Q: The target is a protein from Bacillota containing the C-terminal domain of sporulation initiation factor Spo0A, and the binder is a 63-residue minibinder.

Target sequence: MDRLSGMLLDMGITPDLKGFECIKIGVSMLVAKKTEYTSMTKDLYPDIAKITGTTSSGVERSIRYARKKAIAQDHGEIYETIGVSPYTTNLSNVQFLHCIAYRIIQKEREERS

Starting binder: MMAEQYRRVISSLLNFLLEEYGGSKEVRKYVKKVRKLIKNADVDELSKIGDRVFQFIDEFERQ

Computed backbone of the complex, before any changes:
């Protein structure tokens, strides 16, 4: 199992959620893309929607639902996984995806050093 | 390579911050400051800058 999938499972986001795939694709794009994204609605969500066969608004809702479910059932797993607490930081979709991407880069750095 | 990955993720976050809150002079000033900081920051500095951006967003939204 790859690290990103494991992180999502640790936060209670399971593969049966549409947002699981959407988050994996979005975070992977943020980490790997050679050019920076400039807009969620004009760039990132449309790219995810193309791959997943849905709409930009559908992507937004799927990620939001998965994020809210993780927060609702959290007992500390979110902080353990991404280093940010949903109780002290207002986690929007933007922040959520970027926190995960940021932590993946950190974990990959630690493993390579 | 790792520094450039951090730079890209932080820069993407700053773009989205401007999209959401770019009407705020405080936000525009902060984004300008961080863009300058990450330009020449090494990997250790970059790994800390992201956390500071998240803290800024939290403090800004609490106002």
């Amino acid at each position: 199992m790859d690290r990103l999938s494991g992180m999502l499972l640790d936060m209670g986001i399971t593969p049966d959620l549409k947002g699981f795939e959407c988050i994996k694709i979005g975070v992977s794009m943020l980490v790997a893309k050679k050019t920076e994204y400039t807009s969620m609605t004009k760039d990132l969500y449309p790219d995810i929607a193309k791959i997943t066969g849905t709409t930009s608004s559908g992507v937004e809702r799927s990620i939001r639902y998965a994020r809210k479910k993780a927060i609702a059932q959290d007992h500390g797993e979110i902080y353990e996984t991404i280093g940010v607490s949903p109780y002290t930081t207002n986690l929007s979709n933007v922040q959520f995806l970027h926190c995960i991407a940021y932590r993946i880069i950190q974990k990959e750095r630690e493993e390579r050093s | 390579m790792m520094a450039e990955q951090y730079r890209r993720v932080i820069s993407s976050l700053l773009n989205f911050l401007l999209e959401e809150y770019g009407g705020s002079k405080e936000v525009r000033k902060y984004v300008k400051k961080v863009r300058k900081l990450i330009k020449n920051a090494d990997v250790d500095e970059l790994s800390k800058i992201g956390d500071r951006v998240f803290q800024f967003i939290d403090e800004f939204e609490r106002q």

Where does the binder sit?

A: Its first and third helices lie against the target helix running from about V94 to R109, and reach the loops around K33 to T41 and T88 to S92. All structures and binding outcomes here are computed, not measured. Each design is compared with the parent sequence, meaning the best one so far.

Q: What is the expected binding outcome of L13->V/D51->N?

A: Probably diminished binding, so the parent sequence stays. Binder L13, in helix 1, rests against target H98, and binder D51, in helix 3, forms a salt bridge with target R103. The new design cannot be placed reliably, and the effects of the shorter side chain and the lost charge cannot be separated.

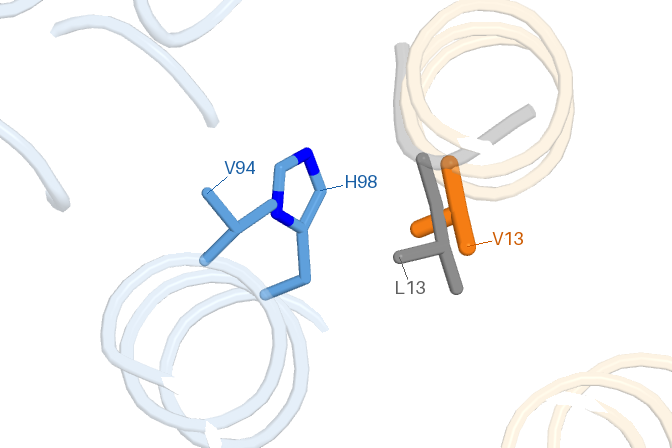
L13->V beside target V94 and H98, with the old side chain gray, the new one orange and target residues blue. In every panel, a dashed line is a polar contact in that particular model; the discussion ignores those that don't recur across predictions.

Q: Does binding rise after Q5->L?

A: No, it is predicted to fall, and Q5 stays. This helix 1 glutamine lies against target I105. Leucine might seem a natural partner for isoleucine, but the design has no dependable bound position, so contacts do not explain the loss.

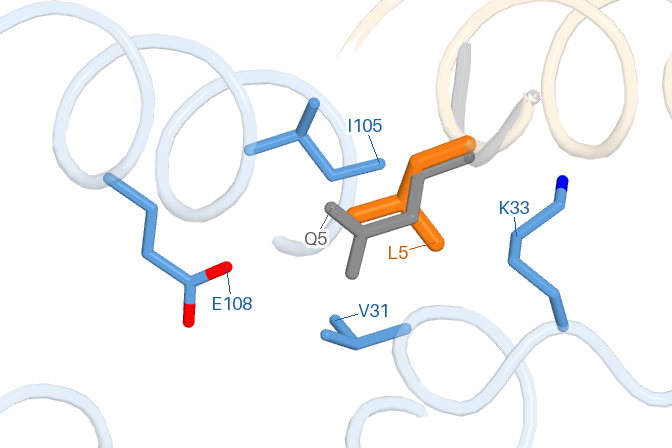
Q5->L with target V31, K33, I105 and E108.

Q: Does R8->V reduce how well the binder holds the target?

A: No, the modelled hold becomes firmer, and V8 is carried forward. In helix 1, arginine touches target K33 and K34 and hydrogen-bonds to the K33 backbone. Valine lies along target K34, T35 and E36 instead. A compact, uncharged side chain may suit this lysine-bearing loop better, even though binder S11 and S12 lose hydrogen bonds.

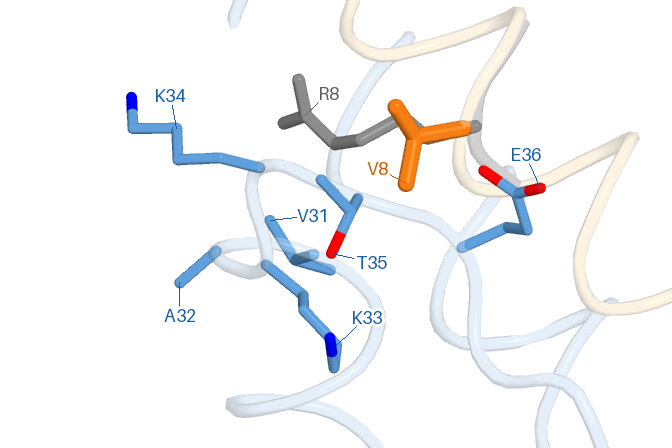
R8->V with the target stretch from V31 to E36.

Q: Would D44->R bind any differently from the parent sequence?

A: Yes, more weakly in the prediction, so it is dropped. Binder D44, in helix 3, forms a salt bridge with target R109. The replacement yields no trustworthy arrangement, but it plausibly turns attraction into repulsion.

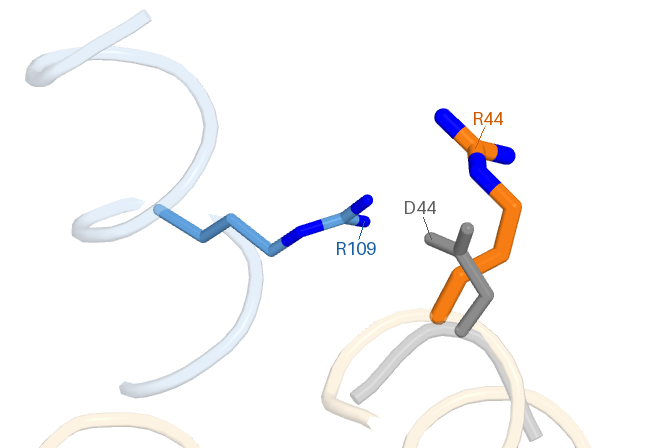
D44->R with target R109.

Q: Would you expect E19->I to loosen the hold?

A: Yes, it is expected to loosen, and E19 stays. This helix 1 glutamate hydrogen-bonds to target S39 and T41 and to the backbone of M40 and T41. An isoleucine side chain cannot make such bonds, which may be why the design finds no convincing placement.

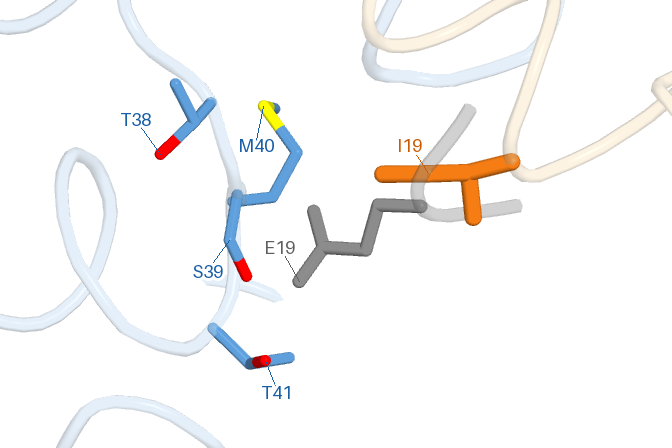
E19->I with target T38, S39, M40 and T41.

Q: What outcome is expected from N15->L?

A: Probably greatly diminished binding, so N15 remains. From helix 1, it hydrogen-bonds to the backbone of target Y37 and leans on T38. With leucine, the binder's position is uncertain. The two residues are similar in size, suggesting that the polar amide matters.

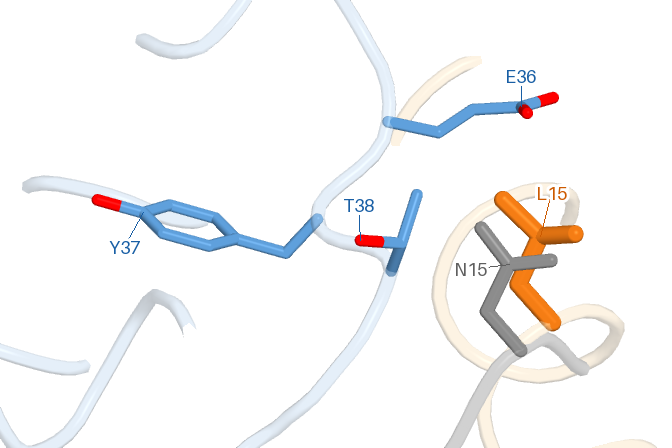
N15->L with target E36, Y37 and T38.

Q: Does binding rise with L13->F/E61->Q?

A: Yes, predicted binding rises, and this becomes the parent sequence. Where leucine meets only target H98, phenylalanine spans V94, Q95 and H98. In helix 3, position 61 trades contact with target N90 for a hydrogen bond to Q95. Either replacement could be responsible.

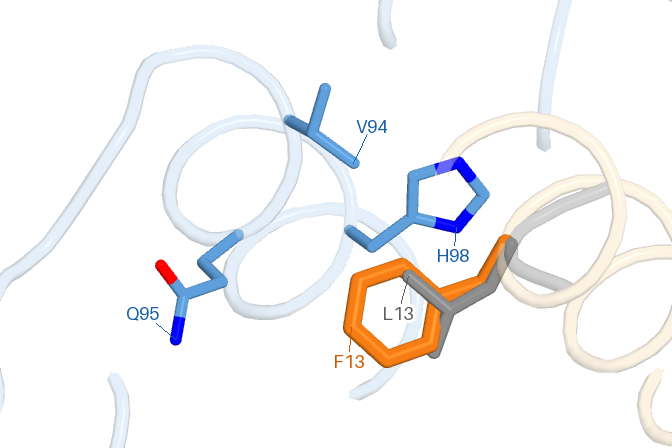
L13->F with target V94, Q95 and H98.

Q: Does S12->L reduce the binder's hold?

A: Yes, the computed hold is sharply reduced, and S12 stays. This helix 1 serine hydrogen-bonds to the backbone of target Y37. Leucine lacks the hydroxyl and may crowd the loop, though no reliable complex emerges to confirm that.

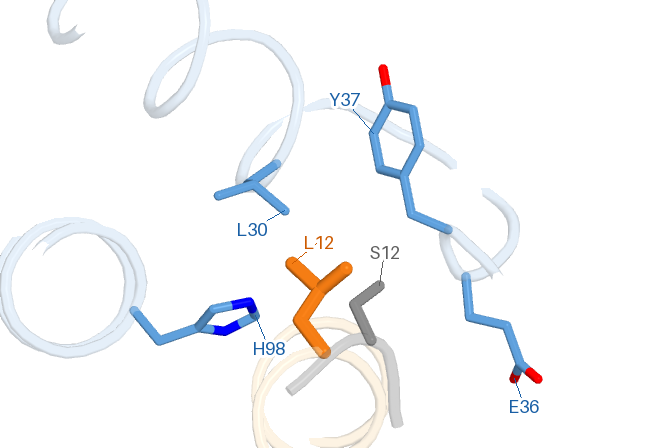
S12->L laid onto the earlier design's pose, with target L30, E36, Y37 and H98.

Q: Would Y6->M/I57->V leave binding any different?

A: Yes, it is predicted to be weaker, and neither is kept. In helix 1, methionine retains tyrosine's contacts with target Y102 and I105 but misses Q106. In helix 3, valine settles against target Q95, which isoleucine only grazes. Losing the aromatic ring may be the cost, but contacts also shift at binder V8, F16 and E19.

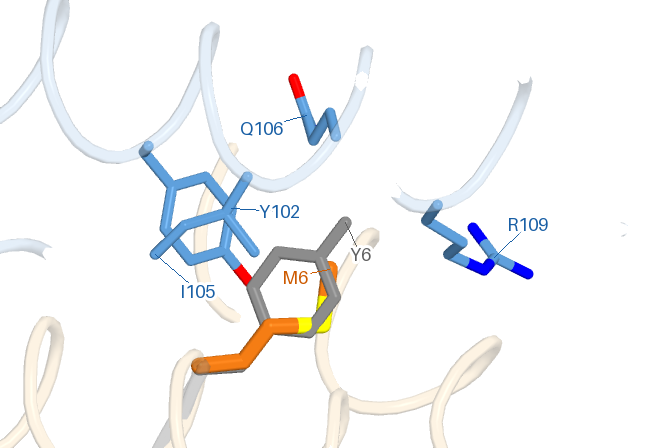
Y6->M with target Y102, I105, Q106 and R109.

Q: Would you expect R35->K to loosen the hold?

A: No, it tightens the modelled hold, and K35 joins the parent sequence. Arginine at this helix 2 position has no lasting contact with the target, whereas lysine forms a salt bridge with target E36. Both are positive, so the gain may come from geometry, or from small accompanying adjustments at binder F13, F16 and I57.

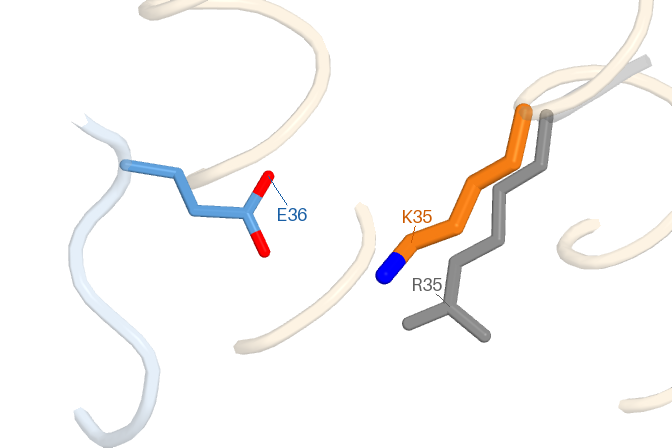
R35->K with target E36.

Q: What is the expected outcome of F13->V?

A: Probably much weaker binding, so the parent sequence stands. Valine still touches target H98 but gives up the ring's contacts with V94 and Q95. Made alone, this replacement suggests that position 13 needs enough bulk to cover that patch of helix.

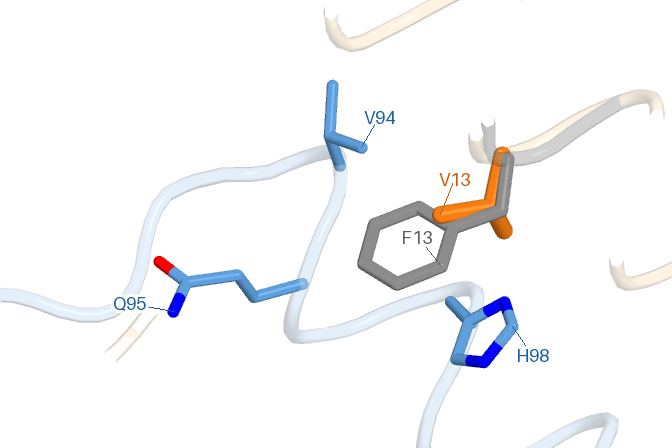
F13->V with target V94, Q95 and H98.

Q: Does binding rise after F13->T/D58->S?

A: No, computed binding falls, and both are dropped. Threonine adds a hydrogen bond to target H98 but, like valine, misses V94 and Q95. In helix 3, serine keeps aspartate's contacts with target T89 and adds a bond to the T88 backbone. The new polar contacts apparently cannot make up for the ring.

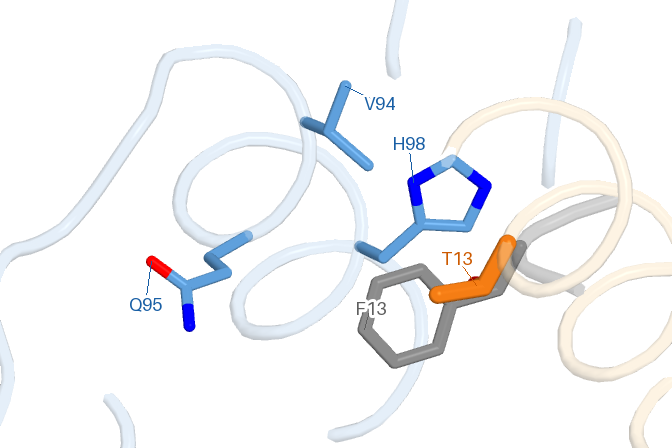
F13->T with target V94, Q95 and H98.

Q: Does V43->A/S47->E reduce how well the binder holds on?

A: Yes, the predicted hold is reduced, so neither helix 3 replacement is kept. Alanine hardly reaches target R109, which valine rests against. Glutamate turns serine's hydrogen bond with R109 into a salt bridge and also bonds to target Q106. Lost packing, including at binder I10 and I57, may outweigh those gains.

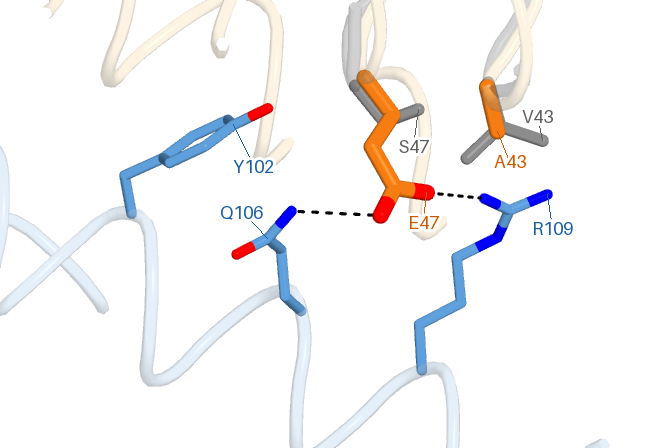
V43->A/S47->E with target Y102, Q106 and R109.

Q: Would Y6->L/D51->E bind any differently from the parent sequence?

A: Yes, more weakly as modelled, and the pair is set aside. Leucine keeps target Y102 and I105 but loses tyrosine's reach to Q106 and R109. Glutamate lies against target Y102, which aspartate only brushes. Both designs that remove Y6 fare worse, hinting that its ring is useful, though neither isolates it.

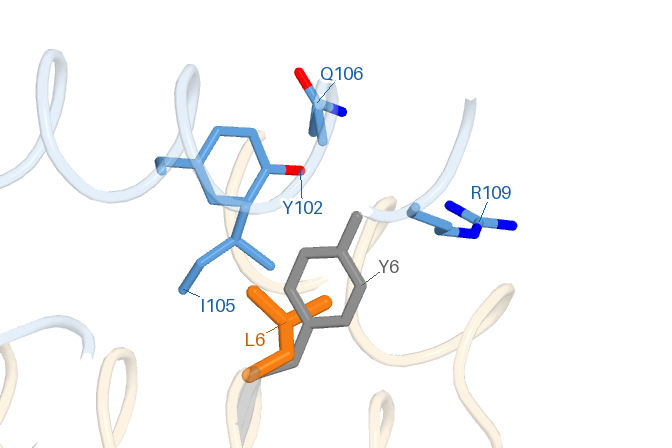
Y6->L with target Y102, I105, Q106 and R109.

Q: Would you expect N15->S to loosen the hold?

A: Yes, it is predicted to loosen greatly, and N15 stays. In this parent sequence, the asparagine hydrogen-bonds to target E36 and the Y37 backbone while touching T38. Serine leaves the binder without a well-defined position. Together with the leucine result, this suggests that both reach and polarity are needed.

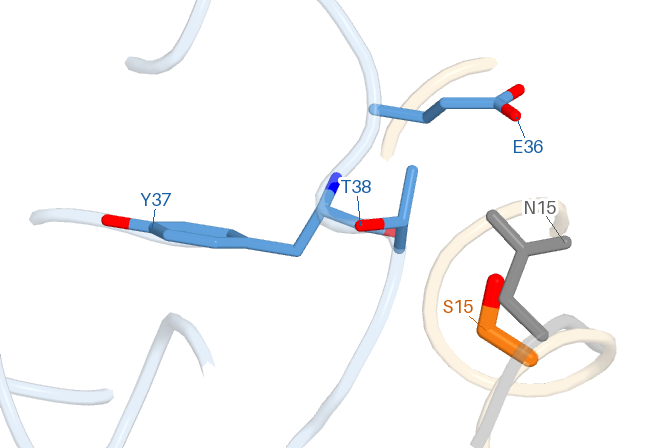
N15->S laid onto the earlier design's pose, with target E36, Y37 and T38.

Q: What is the expected binding outcome of F16->W/S47->A?

A: Probably a large loss, so neither is carried forward. Binder F16, in helix 1, nestles among target L30, Y37 to M40, L44, V94 and H98. Tryptophan touches only V94 and Q95, as though too large for that pocket. Alanine also forfeits serine's hydrogen bond to target R109, so the blame may be shared.

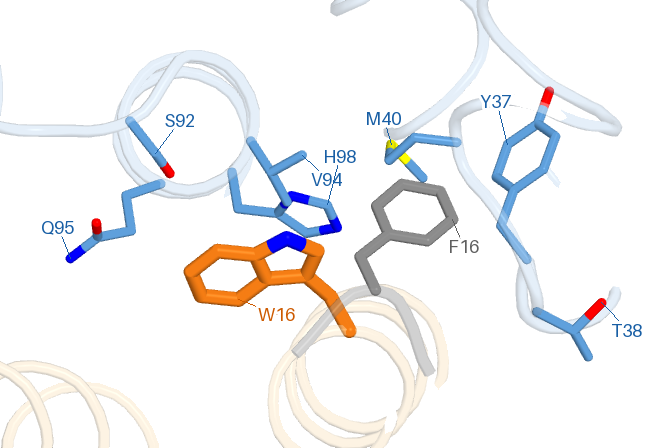
F16->W with target residues including Y37, M40, V94, Q95 and H98.

Q: Does binding rise after F13->W/I57->Q?

A: Yes, it is predicted to rise, and both enter the parent sequence. Tryptophan covers target V94, Q95 and H98, as phenylalanine does. Glutamine keeps isoleucine's contact with target Q95 and adds a hydrogen bond to S92. The broader ring, the new bond or both may help, even as binder S11, N15 and K35 lose their polar links to target E36.

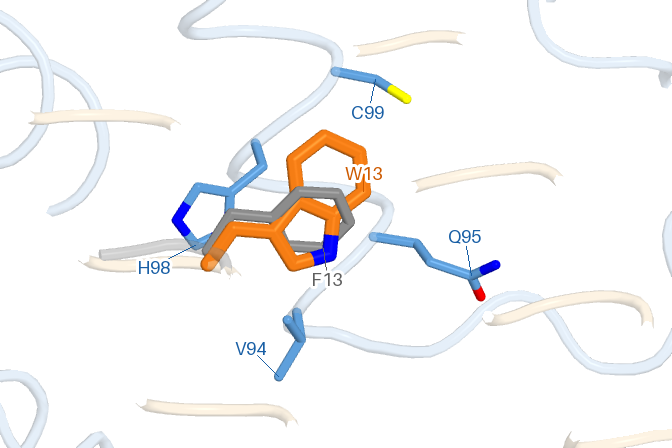
F13->W with target V94, Q95, H98 and C99.

Q: Does F54->A reduce the binder's hold?

A: Yes, the computed hold is greatly reduced, and F54 stays. From helix 3, its ring sits against target V84, L91, Q95 and C99, whereas alanine only skims Q95 and C99. That probably leaves a largely hydrophobic hollow unfilled, and the return of the polar links to target E36 does not compensate.

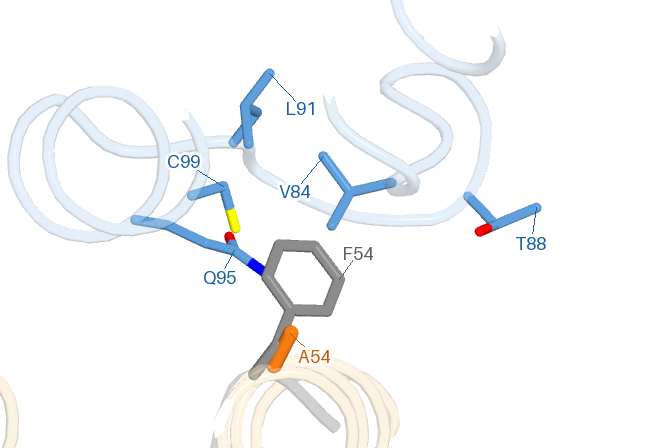
F54->A with target V84, T88, L91, Q95 and C99.

Q: Which design is best overall?

A: The one carrying R8->V/L13->W/R35->K/I57->Q/E61->Q relative to the start. It is predicted to bind far better than the starting binder, and its interface is modelled with confidence.

Final binder: MMAEQYRVVISSWLNFLLEEYGGSKEVRKYVKKVKKLIKNADVDELSKIGDRVFQFQDEFQRQ

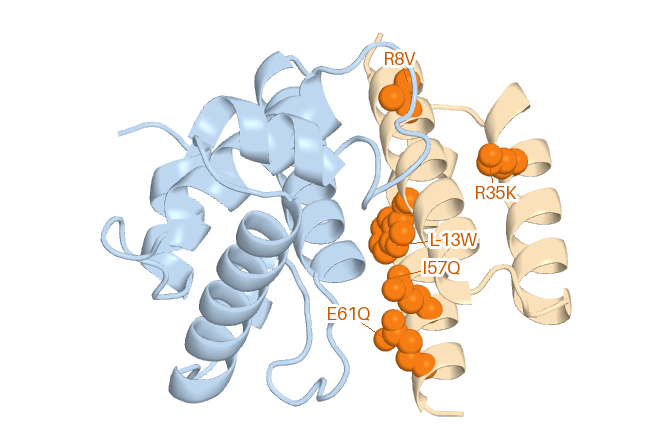
The whole final complex, with the target pale blue, the binder pale orange and side chains that differ from the start as orange spheres.

Q: What does this target want from a binder?

A: The predictions favor aromatic side chains at the center of the interface. Binder position 13 does best with a large ring over target V94, Q95 and H98. Binder F16 fits between the target's Y37 to M40 loop and its helix, and binder F54 covers the patch around target V84, L91 and C99.

Along that loop, they favor binder S12, N15 and E19, polar residues that hydrogen-bond to the target backbone. Nearby, compact valine is preferred to arginine at binder position 8, and lysine to arginine at 35, although its salt bridge is absent from the final complex. Binder D44 supplies a negative charge opposite target R109, and binder Q5 is worth retaining. Keeping binder Y6 and placing glutamines at 57 and 61, near target S92 and Q95, are supported only by paired replacements.

The predictions argue against shrinking binder positions 13 or 54, putting hydrophobic residues at 12, 15 or 19, shortening 15, reversing the charge at 44 and, less certainly, enlarging 16.